Target, the 3-hydroxyacyl-[acyl-carrier-protein] dehydratase FabZ of Caulobacter vibrioides: MGDNAEQAVQTDIDIAEILARIPHRYPFLLVDRAEDYNPHQSIVGIKCVTINEPFFQGHFPGNPVMPGVLIIEALAQTGAVLMSKSLEVDTEGKTIFFMSVDNARFRNPVRPGDVIRMEVEVLRARSSIFKFKGVAKVGDKVAAEAEFAAMVVETGPKA

Starting design, a 63-residue minibinder: SPEEIFEKRMKFFYDALEKNQNMYKESTDSKKKAGIKRYINLLKRFMQDLYERFDIFMKAENQ

In silico complex, binder last:
């Protein structure tokens, strides 16, 4: 937080808020909390990877490694949290996010005991289309990175 | 187009699914096969979730 209340923008996002912001649920929800929220600009999602993750049952027997496709999904969900929170400040309606993935790269494995920091930033925002860059890190090492495009639809509030 | 974006996203999952289905067929260890099968089923559940979200998105887009 900043040095005073007016500069101490709430930048930490707990699981209760994540559950309110995006529709993903067990076993599809891959973001435990977030921090460093900058409205319309960037966020850091956090995923604590444990041995009890359902994908470790088969990926891979005797050698647990988090699937790259799911690391990318975690980055996408982090972007959805960023947009859900940023757009709610500007609107009152529910929003539905849909994201593509481009230029995915997998650099280092993620294993049980790792904490993934999903650094997501907005590259471009035009109308209802947003472009993001996402980088998943464990400590100082890049685990995976990708670019995303999102389309947003306002569904409006239900009474 | 939303359809093209969705197809590109699903391709990512289809490639992962095919890879793991091949591992399942090639494995001879029953415990390993059971684990691989559970992961394959988890991938299919992710894909179904994406299909459902895409369907909701398209209905909202067309309203």
């Amino acid at each position: 937080m900043g040095d005073n209340a007016e500069q101490a923008v709430q930048t930490d996002i707990d699981i209760a808020e994540i559950l309110a912001r995006i529709p993903h649920r067990y076993p599809f929800l891959l973001v435990d909390r977030a921090e460093d929220y900058n409205p319309h600009q960037s966020i850091v999602g956090i995923k604590c990877v444990t041995i009890n993750e359902p994908f470790f049952q088969g990926h891979f027997p005797g050698n647990p490694v988090m699937p790259g496709v799911l690391i990318i999904e975690a980055l996408a969900q982090t972007g959805a949290v960023l947009m859900s929170k940023s757009l709610e400040v500007d609107t009152e309606g529910k929003t539905i996010f849909f994201m593509s993935v481009d230029n995915a790269r997998f650099r280092n494995p993620v294993r049980p005991g790792d904490v993934i920091r999903m650094e997501v930033e907005v590259l471009r925002a035009r109308s209802s289309i947003f472009k993001f860059k996402g980088v998943a890190k464990v400590g100082d090492k890049v685990a995976a990175e990708a670019e995303f495009a999102a389309m947003v639809v306002e569904t409006g509030p239900k009474a | 187009s939303p359809e093209e974006i969705f197809e590109k996203r699903m391709k990512f999952f289809y490639d992962a699914l095919e890879k793991n289905q091949n591992m399942y067929k090639e494995s001879t260890d029953s415990k390993k096969k059971a684990g691989i099968k559970r992961y394959i089923n988890l991938l299919k559940r992710f894909m179904q979730d994406l299909y459902e979200r895409f369907d909701i998105f398209m209905k909202a887009e067309n309203q």

The binder lays two helices across a largely nonpolar site. Helix 1 meets the target's strand around F98 to D102 and its helical residues V69 and E73. Helix 2 covers the target's loop from P23 to L30 and the stretch from P54 to P61.

Nothing here is measured: the structures and all effects on binding are a model's predictions. Each trial edits the best design so far, called the reference, and is compared with it.

## Trial 1: position 39

What does Y39->N do to a helix 2 tyrosine that rests against target F55, G58, H59 and P67? It is predicted to impair binding, and the starting design remains the reference. The variant cannot be placed reliably on the target. Asparagine is probably too short and polar to fill the ring's space.

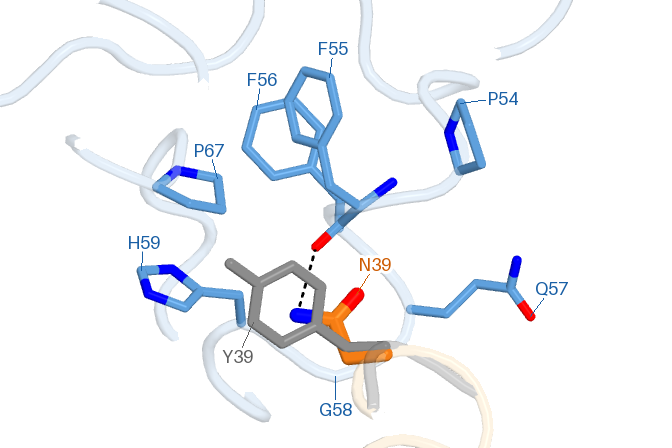
Y39->N, with the old side chain in gray, the new one in orange and target residues, including F55, G58, H59 and P67, in blue. Dashes in these pictures mark polar contacts in a single prediction; the text goes by what most predictions agree on, which may be fewer bonds.

## Trial 2: position 9

In helix 1, R9 forms a salt bridge with target E73 and a hydrogen bond to the backbone of target M99. How does R9->P fare? It comes out far behind in the prediction, with an uncertain binding arrangement. Proline can make neither interaction and, lacking a backbone NH, may also distort the helix.

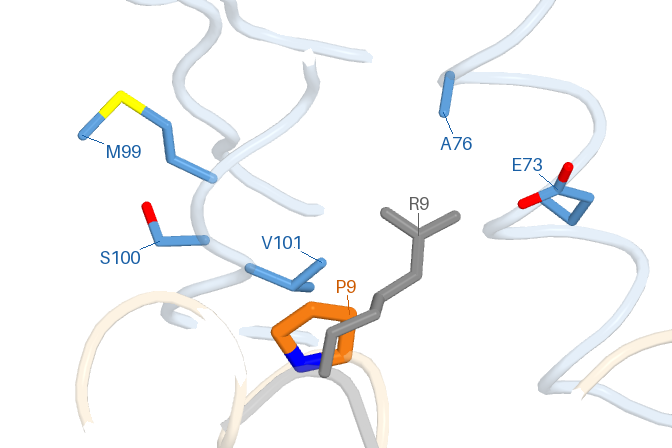
R9->P beside target E73, M99 and V101.

## Trial 3: positions 5 and 13

Binder I5 touches target F98 and S100, while binder F13 touches target V69. What follows from I5->N with F13->R? The pair is predicted to impair binding severely, and no dependable contacts emerge. Polar or charged groups may suit these nonpolar neighbours poorly, but the two effects cannot be separated.

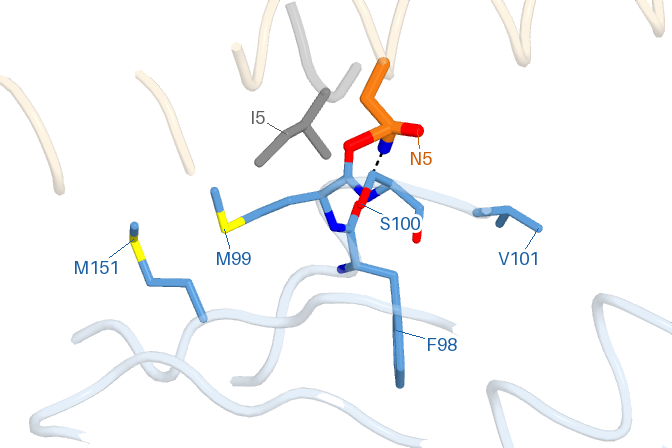
I5->N near target F98, S100 and M151.

## Trial 4: position 23

Does M23->V matter, given that this helix 1 methionine leans on target F60? The prediction is about level, so the reference stays. The shorter valine keeps no consistent contact with the target, which suggests that this one contributes little.

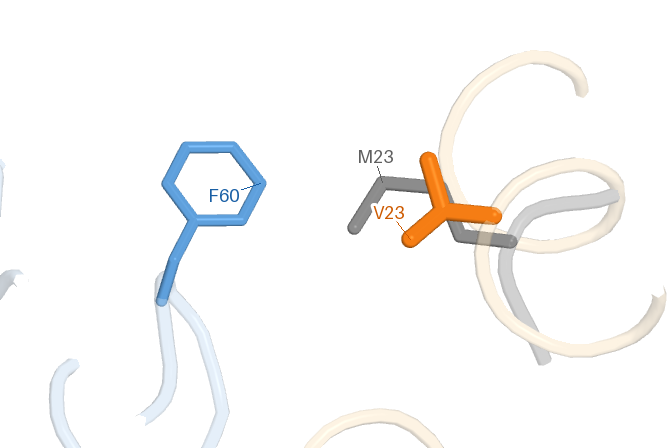
M23->V next to target F60.

## Trial 5: positions 2 and 5

Early in helix 1, P2 meets target M151, and I5 meets target F98 and S100. What do P2->I and I5->Y do together? Predicted binding hardly changes, and neither edit is kept. The new I2 only grazes target M99, Y5 lies against target S100, and binder F6 gains a backbone hydrogen bond with target M99. Gains and losses may roughly cancel.

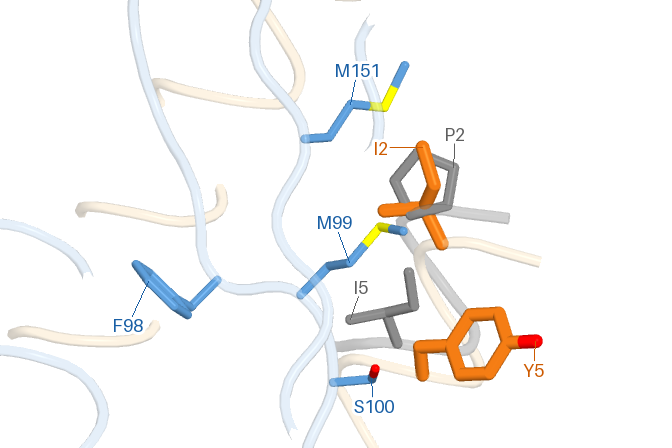
P2->I and I5->Y with target F98, M99, S100 and M151.

## Trial 6: positions 53 and 57

Late in helix 2, R53 contacts target P23 and H24, and F57 contacts target I96, M151 and V153. How does R53->G with F57->W compare? It falls far behind in the prediction and has no trustworthy placement. Glycine may loosen the helix as it removes a side chain, or tryptophan may crowd its neighbours; either could be responsible.

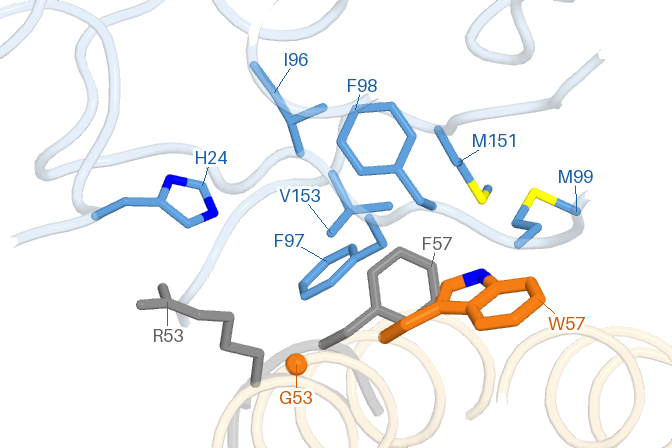
R53->G and F57->W among target H24, I96, M151 and V153.

## Trial 7: position 46

What does F46->D do in the middle of helix 2, where the ring sits among target F28, L30 and L70? It is predicted to impair binding greatly, leaving the bound arrangement unclear. The likely cost is trading a ring for a charge that must shed water among nonpolar side chains.

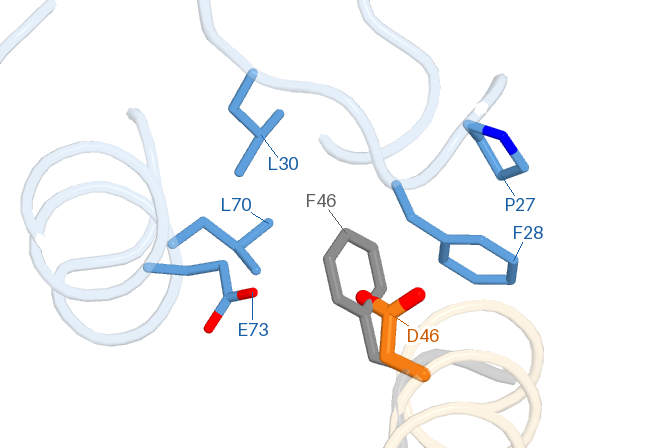
F46->D, laid onto the earlier design's pose, with target F28, L30 and L70.

## Trial 8: position 49

One turn along helix 2, D49 lies against target F28. What comes of D49->Y? The variant comes out ahead in the prediction and becomes the reference. Y49 contacts target H24, and binder A16 now reaches target V69, while binder F46 and R53 lose target L30 and H24 respectively. An aromatic ring plausibly suits this ring-rich loop better than a carboxylate does.

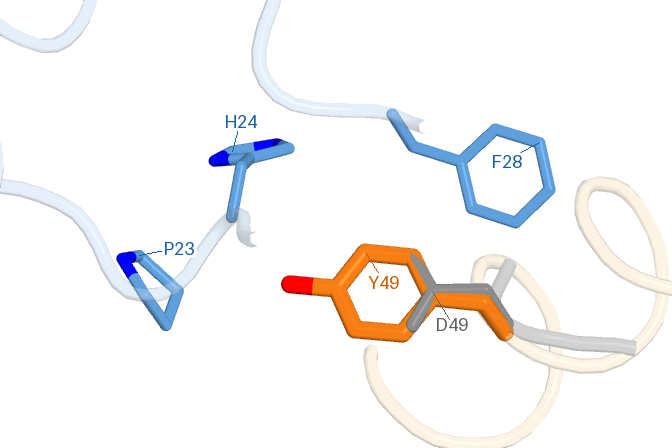
D49->Y beside target P23, H24 and F28.

## Trial 9: positions 5 and 39

Binder I5 now touches target M99 and S100, and binder Y39 still meets target F55, G58, H59 and P67. What about I5->W with Y39->G? The prediction puts the pair far behind, without a reliable placement. Losing the tyrosine ring is a plausible cause, in line with trial 1, though the bulky tryptophan may contribute.

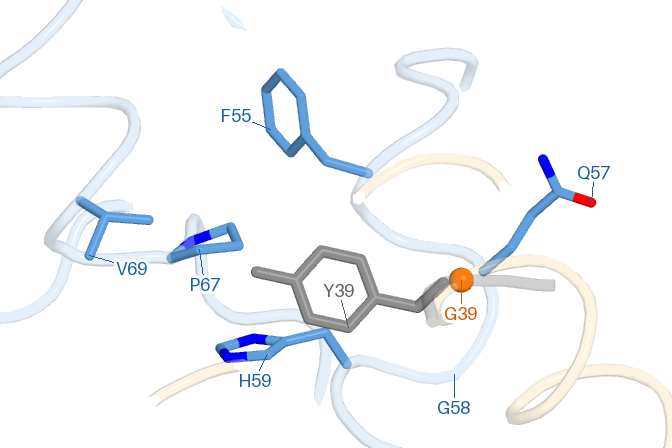
Y39->G with target F55, G58, H59 and P67.

## Trial 10: position 42

How does L42->Y affect a helix 2 position surrounded by target P27, F28, P54 and F55? It is predicted to improve binding and is carried forward. Y42 keeps those neighbours, reaches target L70 and forms a hydrogen bond to the backbone of target P27. Elsewhere, binder R9 and F13 gain target F98 and E73 respectively, and binder A16 slips from target V69. Tyrosine seems to fill the space more fully while finding a partner for its hydroxyl.

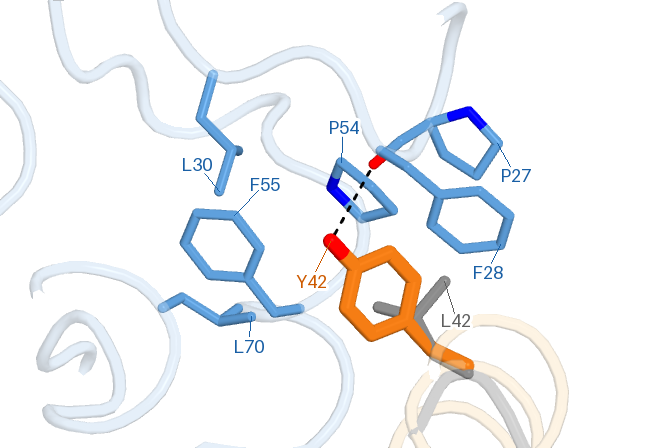
L42->Y among target P27, F28, P54, F55 and L70.

## Trial 11: positions 12 and 16

In helix 1, F12 contacts target V101 and A104, while A16 just brushes target V69. What happens with F12->M and A16->E? Together they come out ahead in the prediction, and both join the reference. M12 lies against target V69, A104 and F106, and E16 touches target V69 and hydrogen-bonds to target H59. Binder R9, R53 and F57 lose contacts along the target's strand. A flexible methionine and a new polar link could each help, but neither is tested alone.

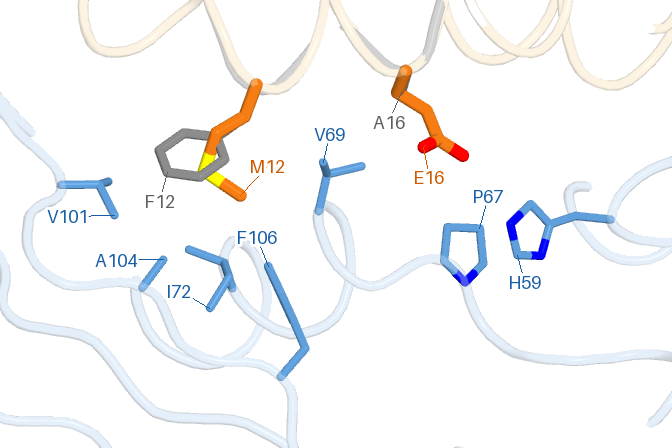
F12->M and A16->E with target H59, V69, A104 and F106.

## Trial 12: position 5

Does I5->V make a difference where the binder's isoleucine touches target S100? Predicted binding is essentially unchanged, and the reference keeps isoleucine. Valine contacts target M99 and S100, so the smaller side chain appears to serve about as well.

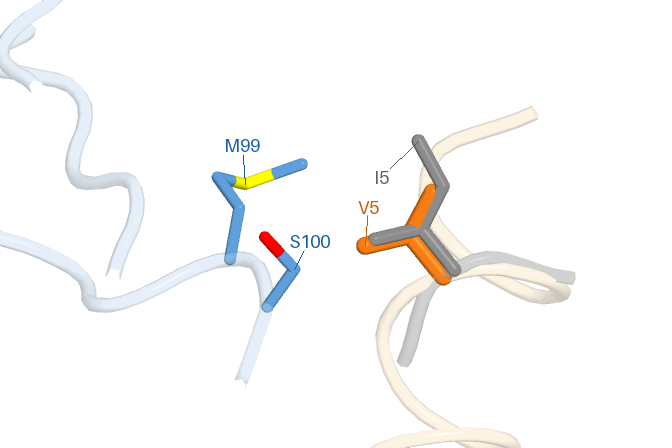
I5->V beside target M99 and S100.

## Trial 13: position 38

In helix 2, R38 rests on target Q57. What is the effect of R38->S? The variant roughly ties with the reference in the prediction and is not retained. Serine still touches target Q57 and hydrogen-bonds to it, while binder M12 gains target I72. Arginine's length and charge seem dispensable here, and an added hydrogen bond need not bring an advantage.

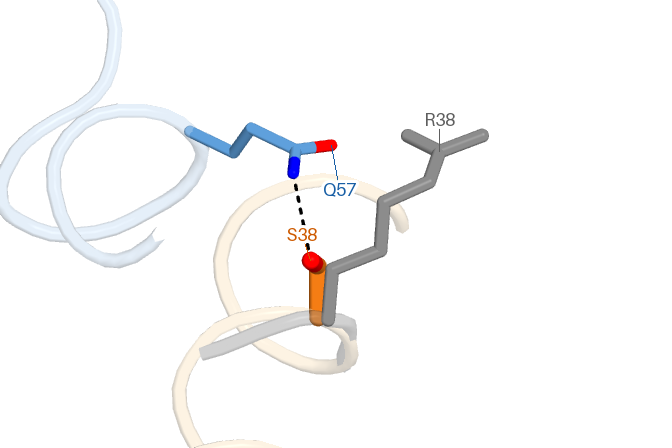
R38->S next to target Q57.

## Trial 14: positions 5 and 49

Binder I5 touches target S100, and binder Y49 now touches target H24 and F28. Where do I5->D and Y49->F lead? They are predicted to improve binding, and both are kept. D5 contacts target M99 and S100, and F49 adds target P23 to the tyrosine's neighbours. Binder F6 gains a backbone hydrogen bond with target M99, while binder R9 and M12 reach target V101 and I72 respectively. Without its hydroxyl the ring may settle better against the loop, but the credit belongs to the pair.

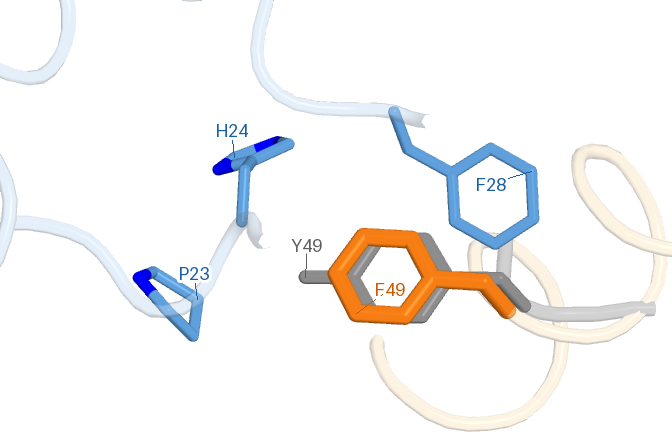
Y49->F with target P23, H24 and F28.

## Trial 15: positions 6 and 39

Binder F6 lies on target F97 and bonds through its backbone to target M99; binder Y39 meets target F55, G58, H59 and P67. What results from F6->E with Y39->Q? The variant lands far behind in the prediction. E6 only skims target F97 and M99, and Q39 misses target P67. Binder F13 gains target L70, but binder R9 and I36 lose target V101 and P61 respectively. Removing both rings probably costs nonpolar contact, although each edit's share is unknown.

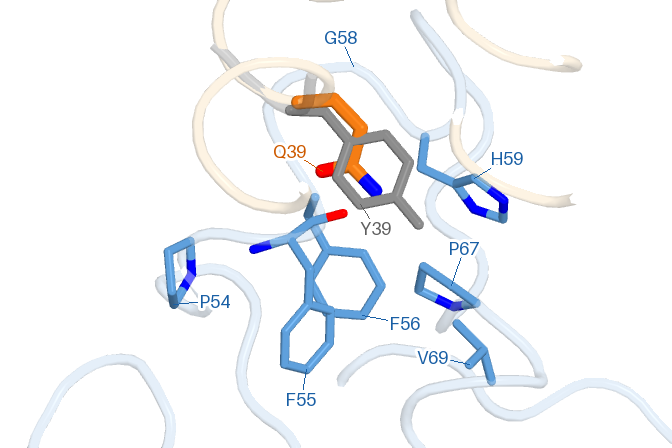
Y39->Q near target F55, G58, H59 and P67.

## Trial 16: position 45

What does R45->A change where helix 2 leans on target F28? The prediction barely moves, and the reference stands. Alanine still touches target F28, suggesting that the part of the side chain nearest the backbone is enough.

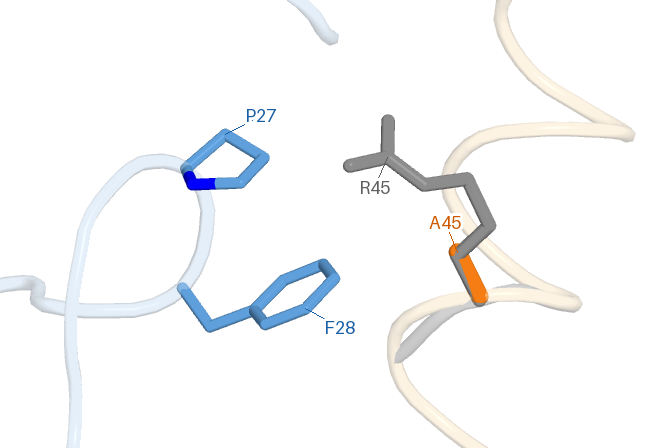
R45->A beside target P27 and F28.

## Trial 17: position 60

Near the end of helix 2, A60 touches target V153. How does A60->R fare? It comes out about even in the prediction and is left aside. R60 hydrogen-bonds to target T95 and contacts target T155, while binder K8 loses its salt bridge with target D102. That loss may offset the new contacts, or they may simply add little.

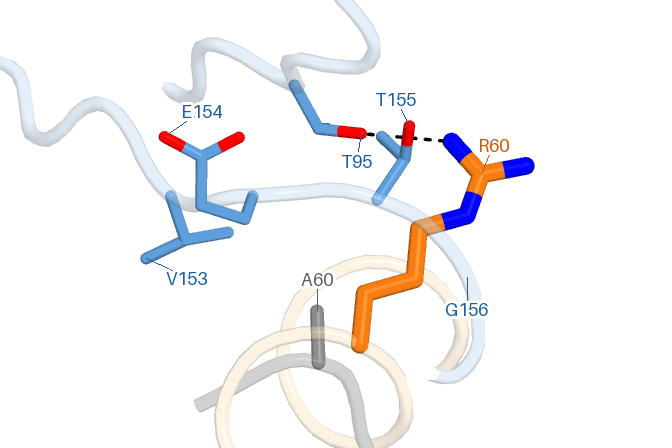
A60->R with target T95, V153 and T155.

## Trial 18: position 42

Binder Y42 hydrogen-bonds to the backbone of target P27 and also contacts target F28, P54, F55 and L70. What does Y42->E do? It is predicted to impair binding heavily, so tyrosine stays. E42 touches target P54 and hydrogen-bonds to the backbone of target F55, and binder R9 loses target V101. That bond apparently cannot repay the lost ring and a charge placed in nonpolar surroundings.

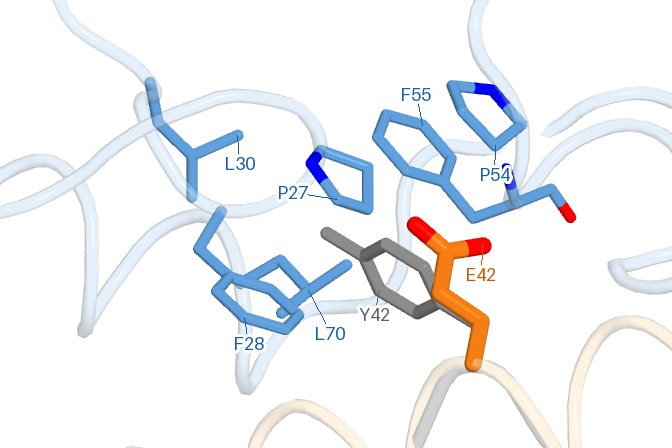
Y42->E among target P27, F28, P54, F55 and L70.

## The final design and what the target wants

The best design overall is the one from trial 14: SPEEDFEKRMKMFYDELEKNQNMYKESTDSKKKAGIKRYINYLKRFMQFLYERFDIFMKAENQ

It differs from the start by I5->D, F12->M, A16->E, L42->Y and D49->F, the last by way of tyrosine. It comes out far ahead of the start in the prediction, and its interface is modelled with confidence.

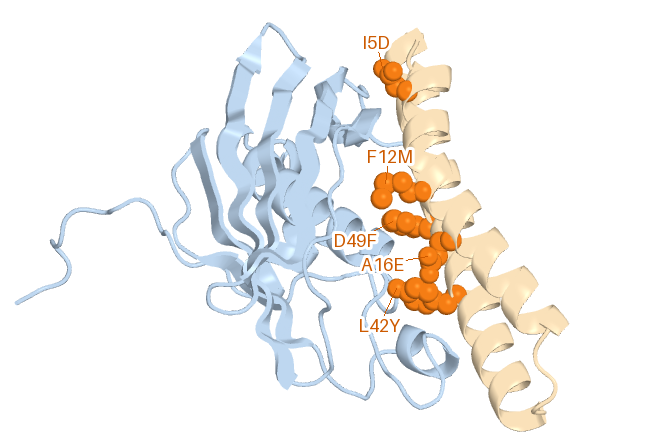
The final complex, with the target in pale blue, the binder in pale orange and side chains that differ from the start as orange spheres.

The predictions favor an aromatic face on binder helix 2, built from positions 39, 42, 46 and 49. Y39 fits against target F55, H59 and P67, and Y42 combines nonpolar contact with a bond to the backbone of target P27. F46 covers target F28, L30 and L70, and a ring at 49 meets the loop around target H24.

On helix 1, they favor keeping R9 opposite target E73, though only proline is tried in its place. They also favor M12 and E16 as a pair, offering a flexible nonpolar chain near target F106 and a hydrogen-bond partner for target H59. Binder F6, F13, R53 and F57 seem worth keeping, but each is changed only alongside another edit.

Binder positions 23, 38, 45 and 60 tolerate the substitutions tried, and position 5 accepts quite different side chains in some designs. What the predictions disfavor is a small or polar replacement for the ring at 39, a negative charge at 42 or 46, and proline at 9.